Client: The target is an HTH cro/C1-type domain-containing protein from Bacillales.

Target sequence: MKQEFHTQLRLLREERNMSLEDLSLKTRVGAGKLEQYEAGTEVPSVQTILKLSNALEVPASNLLDGLQVSS

Starting minibinder: SNPPIDRFLSQFADVMLDKGVGSEDKFMAAAQDFVKEYLEDLAEEFGLSEAEKKAMYPRMLRKLRRLFRRKKRARQ

Predicted complex (target, then binder):
Amino acid sequence: MKQEFHTQLRLLREERNMSLEDLSLKTRVGAGKLEQYEAGTEVPSVQTILKLSNALEVPASNLLDGLQVSS
Amino acid sequence: SNPPIDRFLSQFADVMLDKGVGSEDKFMAAAQDFVKEYLEDLAEEFGLSEAEKKAMYPRMLRKLRRLFRRKKRARQ
């Protein structure tokens, strides 16, 4: 499932040539947290999703679609 | 106008409605958590005191309730 949030987050960041540290500085989210989000081991809050959406310049709906992974 | 704060609150209301949160009670419960987290970010960025956060909290919740009602109505 390449459309999952953690995969989509990594793709969006890499397409913009951003390191985890670059995204961390832009969002004020810790790089360790971003690594966990990209690994799929932690789910970000809605507030964090909005910060990511703004930093990556994509609608929040693009990121939220990937969080509908059934478990 | 204050587009950063108002825009961010509007984004939250949009996201919650898009996720299917149609109950005002459920929306406001989520809004409490969101505003607490957002105020911590603002306090770190702008040096807000605990008193300033305490004063801003109910005002942001009131604005979010009004946004929710307006946006829900517009989507019917």

Consultant: All structures and outcomes here are computed predictions, untested by experiment.

Client: What does swapping the binder's glutamate 45 to glutamine do?

Consultant: It is predicted to strengthen binding, and this design becomes the reference, the best so far on which further swaps build. Both versions of this helix 2 residue rest against the target's Arg28. Removing the charge may free that arginine for its new salt bridge with binder Asp41.

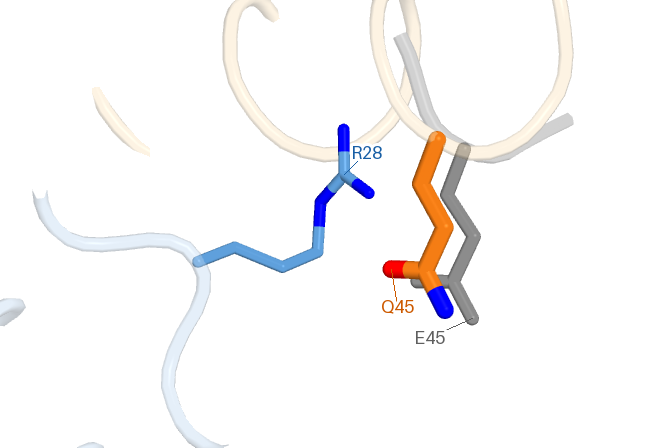
Glutamate 45 to glutamine beside target Arg28, with the old side chain gray, the new one orange and the target blue. Only one of the repeated predictions is pictured each time, with dashes for its possible hydrogen bonds; the discussion ignores those that don't recur across predictions.

Client: And phenylalanine 8 to methionine with tyrosine 38 to threonine?

Consultant: Predicted binding is about level, so the reference stays. In helix 1, Met8 keeps the ring's contacts with target Gln47 and Leu50 but loses Lys51. Position 38, in helix 2, only grazes Gln47 either way.

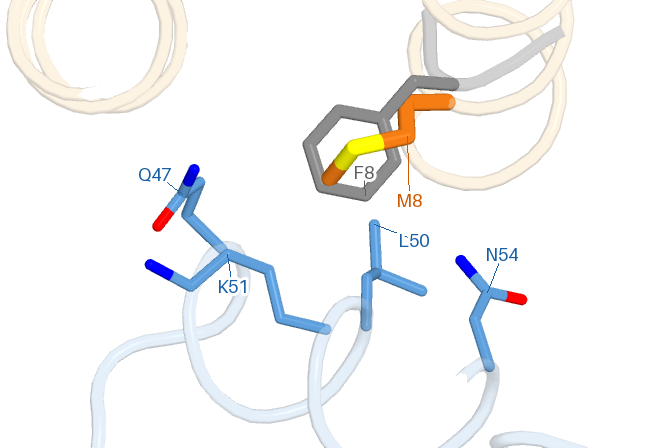
Phenylalanine 8 to methionine, with target Gln47, Leu50, Lys51 and Asn54.

Client: What about phenylalanine 8 to tyrosine with glutamate 44 to glycine?

Consultant: This step is far inferior by the score. Tyr8 retains the packing and adds a hydrogen bond to target Lys51's backbone, but Gly44 gives up a salt bridge to target Arg28. Glycine may also loosen helix 2, though neither swap is isolated.

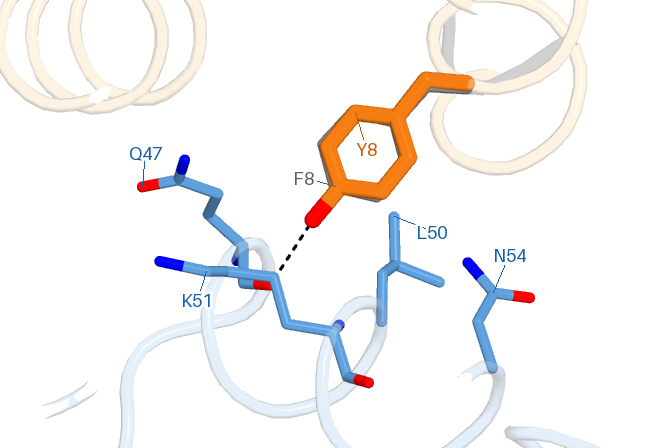
Phenylalanine 8 to tyrosine, with target Gln47, Leu50, Lys51 and Asn54.

Client: Phenylalanine 8 to valine with glutamate 44 to histidine?

Consultant: The pair is predicted to weaken binding greatly. The binder has no reliable placement, so its new contacts are unknown. Shrinking the ring beside target Leu50 and removing the acid facing target Arg28 could both contribute.

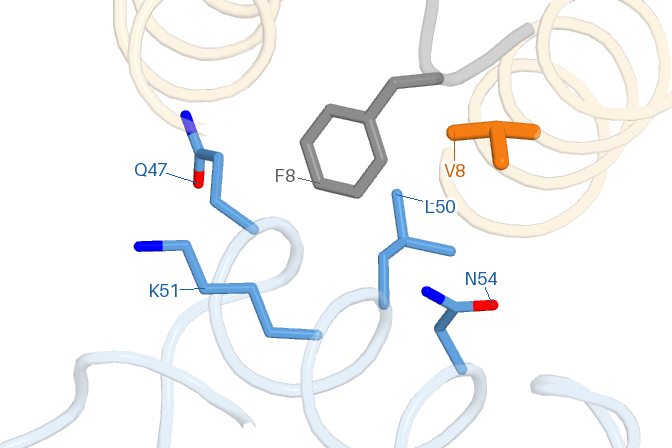
Phenylalanine 8 to valine, with target Gln47, Leu50, Lys51 and Asn54.

Client: How does tyrosine 38 to phenylalanine fare?

Consultant: It is predicted to diminish binding sharply, leaving the docking uncertain. Only a hydroxyl is removed, suggesting that this group matters, but Tyr38's faint contact with target Gln47 doesn't explain so large a loss.

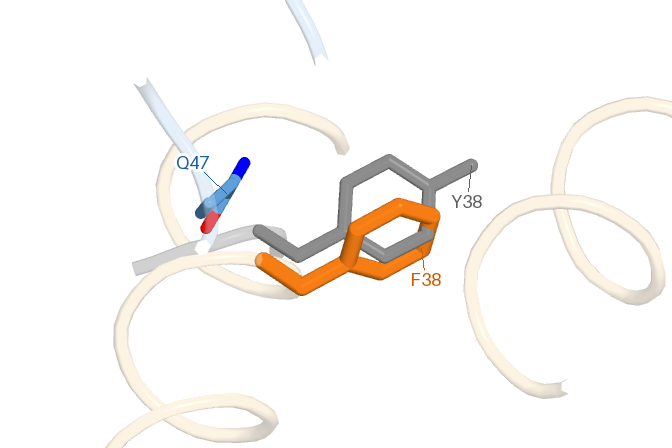
Tyrosine 38 to phenylalanine beside target Gln47.

Client: And valine 15 to methionine?

Consultant: By the score, it is far inferior. Val15, in helix 1, touches target Leu64, while methionine also reaches Val46, Leu50 and Ala60. However, binder Gln11 loses target Leu50, and binder Glu44 loses its bridge to target Arg28. The longer chain may push the rest of the interface out of position.

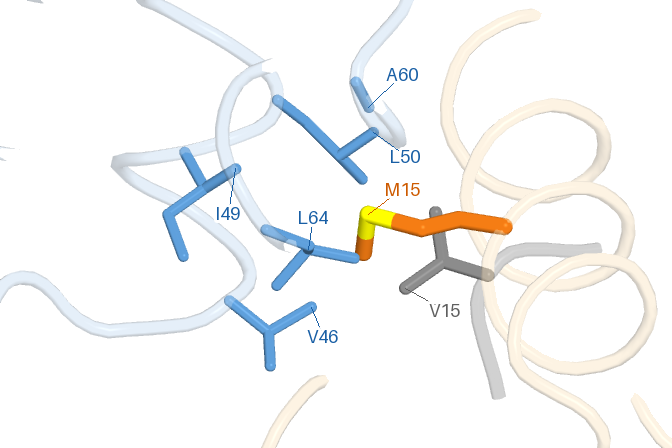
Valine 15 to methionine among target Val46, Ile49, Leu50, Ala60 and Leu64.

Client: What of aspartate 41 to leucine with glutamine 45 to glutamate?

Consultant: Together they are predicted to weaken binding severely, and no dependable arrangement emerges. Asp41, in helix 2, pairs with the target's positive Arg28 and Lys51, which leucine cannot do. That is a plausible cause, but the step also reverses the earlier gain at 45.

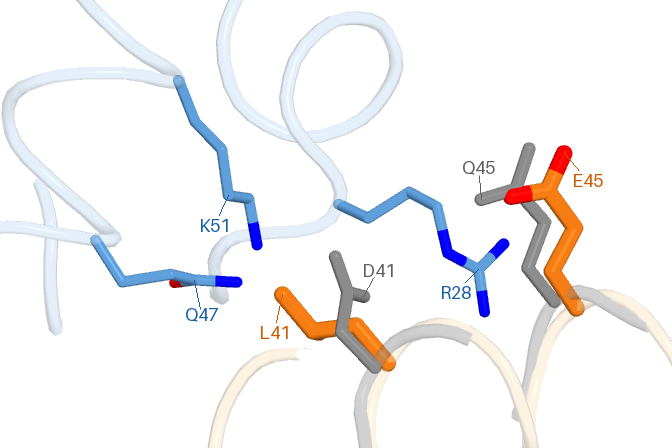
Aspartate 41 to leucine and glutamine 45 to glutamate, laid onto the earlier design's pose, with target Arg28, Gln47 and Lys51.

Client: Phenylalanine 8 to glutamine with tyrosine 38 to threonine?

Consultant: That is inferior by the score. Gln8 only brushes target Gln47 and Leu50, Thr38 hardly reaches Gln47, and both salt bridges to target Arg28 disappear. Since methionine with the same Thr38 holds level, position 8 appears to prefer a nonpolar chain.

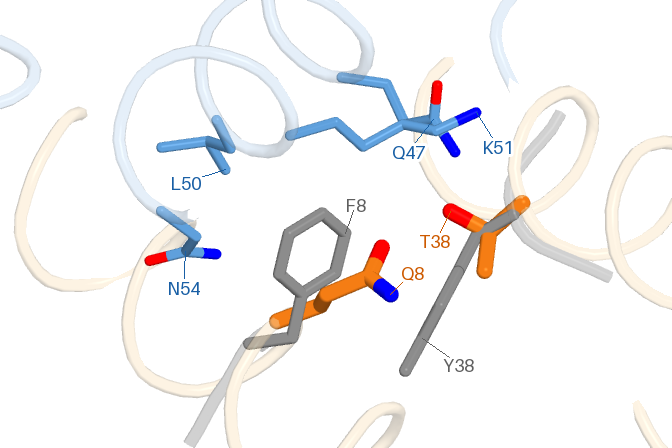
Phenylalanine 8 to glutamine and tyrosine 38 to threonine, with target Gln47, Leu50, Lys51 and Asn54.

Client: How about glutamine 11 to histidine with phenylalanine 34 to leucine?

Consultant: These swaps are predicted to diminish binding greatly. In the reference, Gln11 touches target Leu50 and hydrogen bonds to Asn54, while binder Phe34 covers target Gln47 and Leu50 from helix 2. The variant cannot be placed with confidence, and either swap could be responsible.

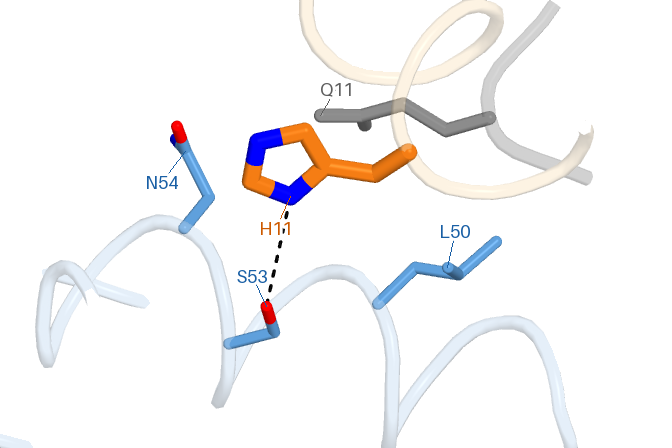
Glutamine 11 to histidine, with target Leu50, Ser53 and Asn54.

Client: Arginine 7 to lysine with phenylalanine 8 to histidine?

Consultant: Binding is predicted to weaken. Position 7 skims target Asn54 either way, but His8 trades the phenyl ring's packing for glancing contact with target Leu50 and Asn54. Both bridges to target Arg28 also go. A smaller, more polar ring may suit this patch poorly, though Lys7 could contribute.

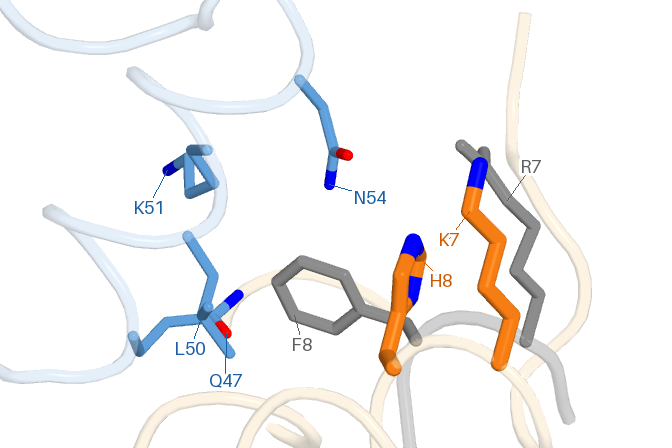
Phenylalanine 8 to histidine and arginine 7 to lysine, with target Gln47, Leu50, Lys51 and Asn54.

Client: Phenylalanine 8 to methionine with lysine 19 to arginine?

Consultant: This step is predicted to boost binding, and both swaps enter the reference. Met8 keeps only target Leu50 from the ring's contacts. Further along helix 1, Arg19 lies against target Leu64, whereas lysine merely grazes target Val46. That added packing may help, but the credit cannot be divided.

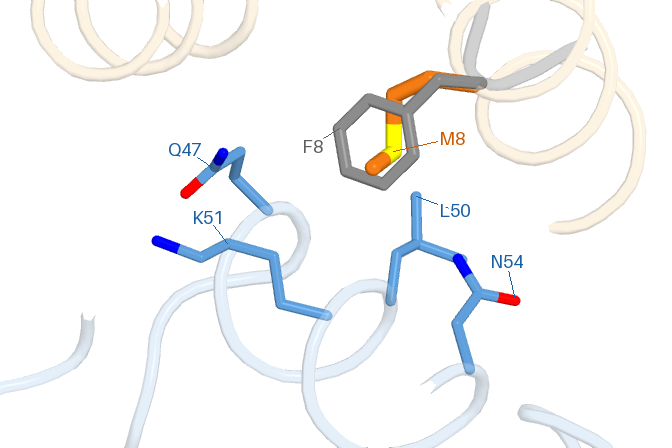
Phenylalanine 8 to methionine, with target Gln47, Leu50, Lys51 and Asn54.

Client: What about isoleucine 5 to alanine with tyrosine 38 to threonine?

Consultant: The result is superior by the score and becomes the reference. Position 5 has no lasting target contact in either form. Thr38 replaces ring packing with a hydrogen bond to target Gln47, whose amide suits a hydroxyl partner. Binder Met8 gains Gln47 contact and binder Arg19 bonds to target Gln68, although the Asp41 bridge to target Arg28 is lost. Either swap may contribute.

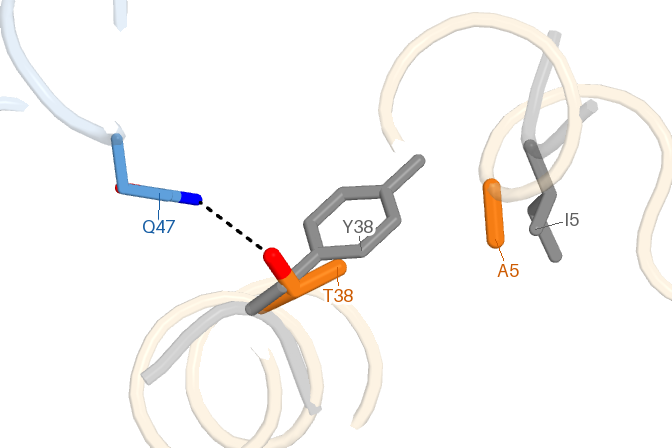
Tyrosine 38 to threonine and isoleucine 5 to alanine, with target Gln47.

Client: And arginine 19 to asparagine?

Consultant: It is predicted to diminish binding. Arg19 rests on the target's Leu64, forms a salt bridge with its Asp65 and hydrogen bonds to its Gln68. Short, neutral asparagine keeps only a light touch on Leu64.

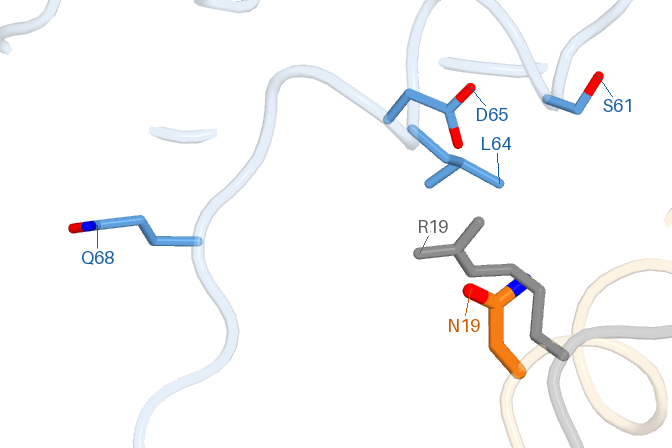
Arginine 19 to asparagine, with target Ser61, Leu64, Asp65 and Gln68.

Client: Arginine 19 to valine?

Consultant: Valine is inferior by the score. It preserves packing against target Leu64 but loses Asp65 and Gln68, and binder Thr38 loses its hydrogen bond. Nonpolar contact alone seems not to replace arginine's polar links.

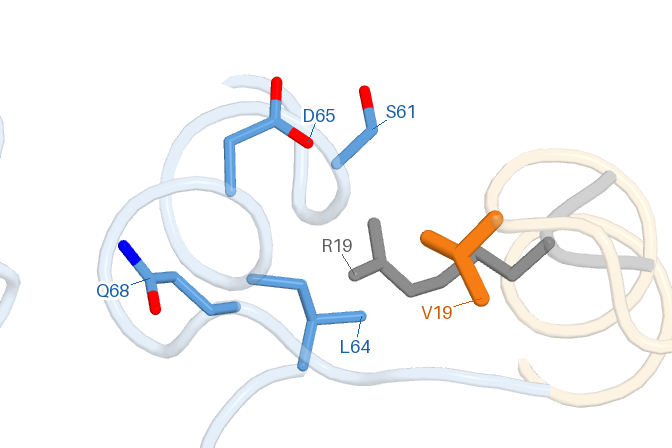
Arginine 19 to valine, with target Ser61, Leu64, Asp65 and Gln68.

Client: What does phenylalanine 12 to tyrosine do?

Consultant: Predicted binding is essentially unchanged, so the reference keeps Phe12. This helix 1 ring still meets target Val46 and adds Leu50. Binder Asp41 regains target Arg28 while binder Thr38 loses its hydrogen bond, changes that may cancel.

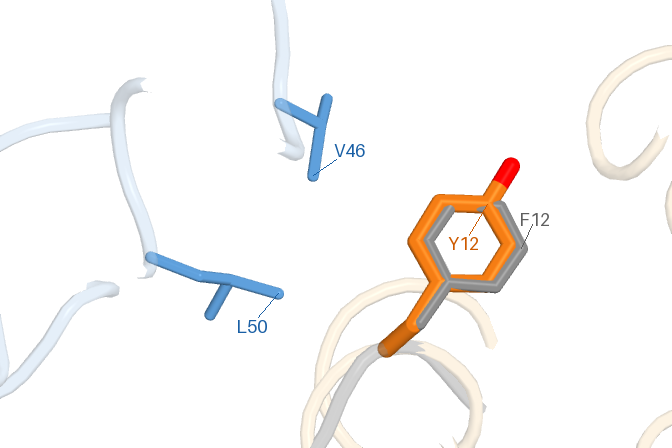
Phenylalanine 12 to tyrosine beside target Val46 and Leu50.

Client: Arginine 19 to aspartate?

Consultant: The swap is predicted to weaken binding. Aspartate still hydrogen bonds to target Gln68 but loses Leu64 and Asp65. It is probably too short to pack there, and its negative charge may repel Asp65.

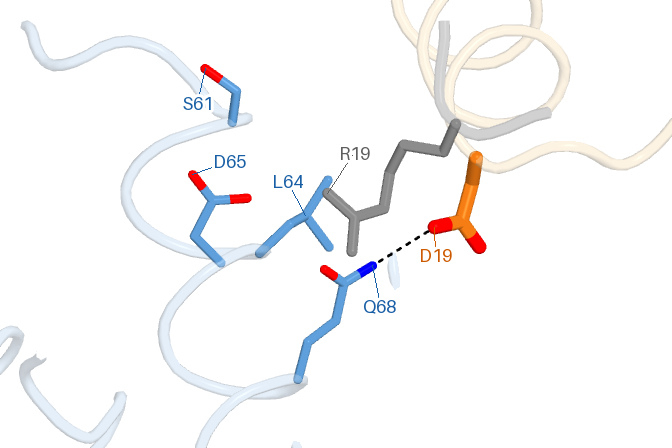
Arginine 19 to aspartate, with target Ser61, Leu64, Asp65 and Gln68.

Client: Methionine 8 to arginine with threonine 38 to tyrosine?

Consultant: By the score, the pair is inferior. Arg8 keeps target Leu50 and hydrogen bonds to Gln47, while Tyr38 exchanges threonine's bond to Gln47 for packing. Binder Glu37 gains a bond to target Thr48, but binder Phe34 loses Leu50. Poorer cover of that leucine may be the cost, though neither swap is isolated.

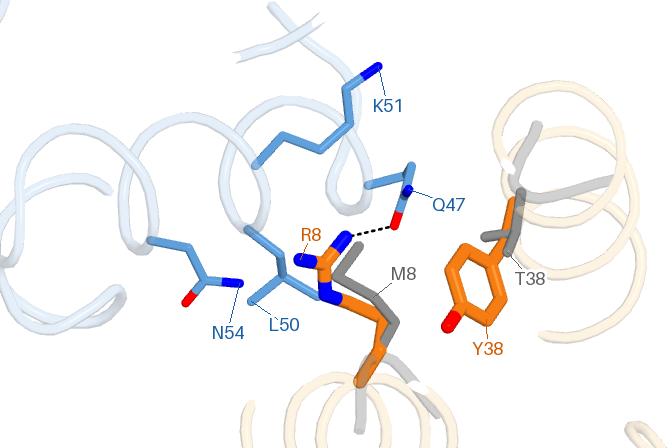
Methionine 8 to arginine and threonine 38 to tyrosine, with target Gln47, Leu50, Lys51 and Asn54.

Client: Which design is best overall?

Consultant: The reference carrying Ala5, Met8, Arg19, Thr38 and Gln45. It is far superior to the start by the score, with a confidently predicted interface.

Its sequence: SNPPADRMLSQFADVMLDRGVGSEDKFMAAAQDFVKETLEDLAEQFGLSEAEKKAMYPRMLRKLRRLFRRKKRARQ

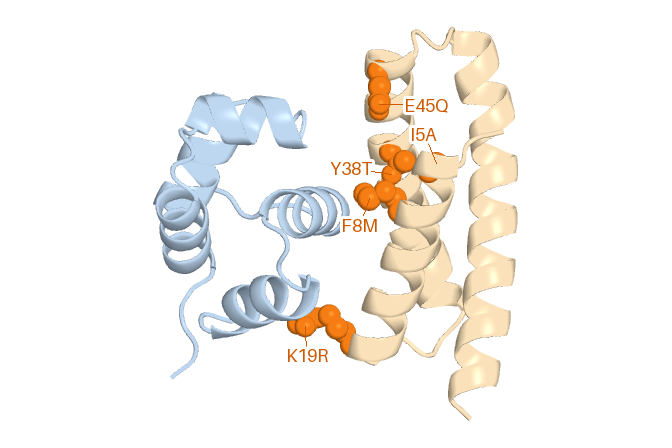
The final complex, with the target pale blue, the binder pale orange and side chains that differ from the start as orange spheres.

Client: What does this target want from a binder?

Consultant: The predictions favor nonpolar cover of the target's Val46, Leu50 and Leu64. On the binder, that means methionine or phenylalanine at 8, an aromatic ring at 12, compact valine at 15 and Phe34, although 34 is never varied alone.

Around that patch they favor matched polar partners: long, positive Arg19 for target Asp65 and Gln68, a hydroxyl at 38 for target Gln47, and neutral Gln45 beside target Arg28. The best design also keeps Asp41 for target Lys51 and Gln47, Gln11 for target Asn54, and Glu37 for target Ser45, though their separate contributions are untested.

They disfavor methionine at 15, phenylalanine at 38 and short residues at 19. Less certainly, because the swaps come in pairs, they also argue against small or polar residues at 8 and against removing the acids at 41 and 44.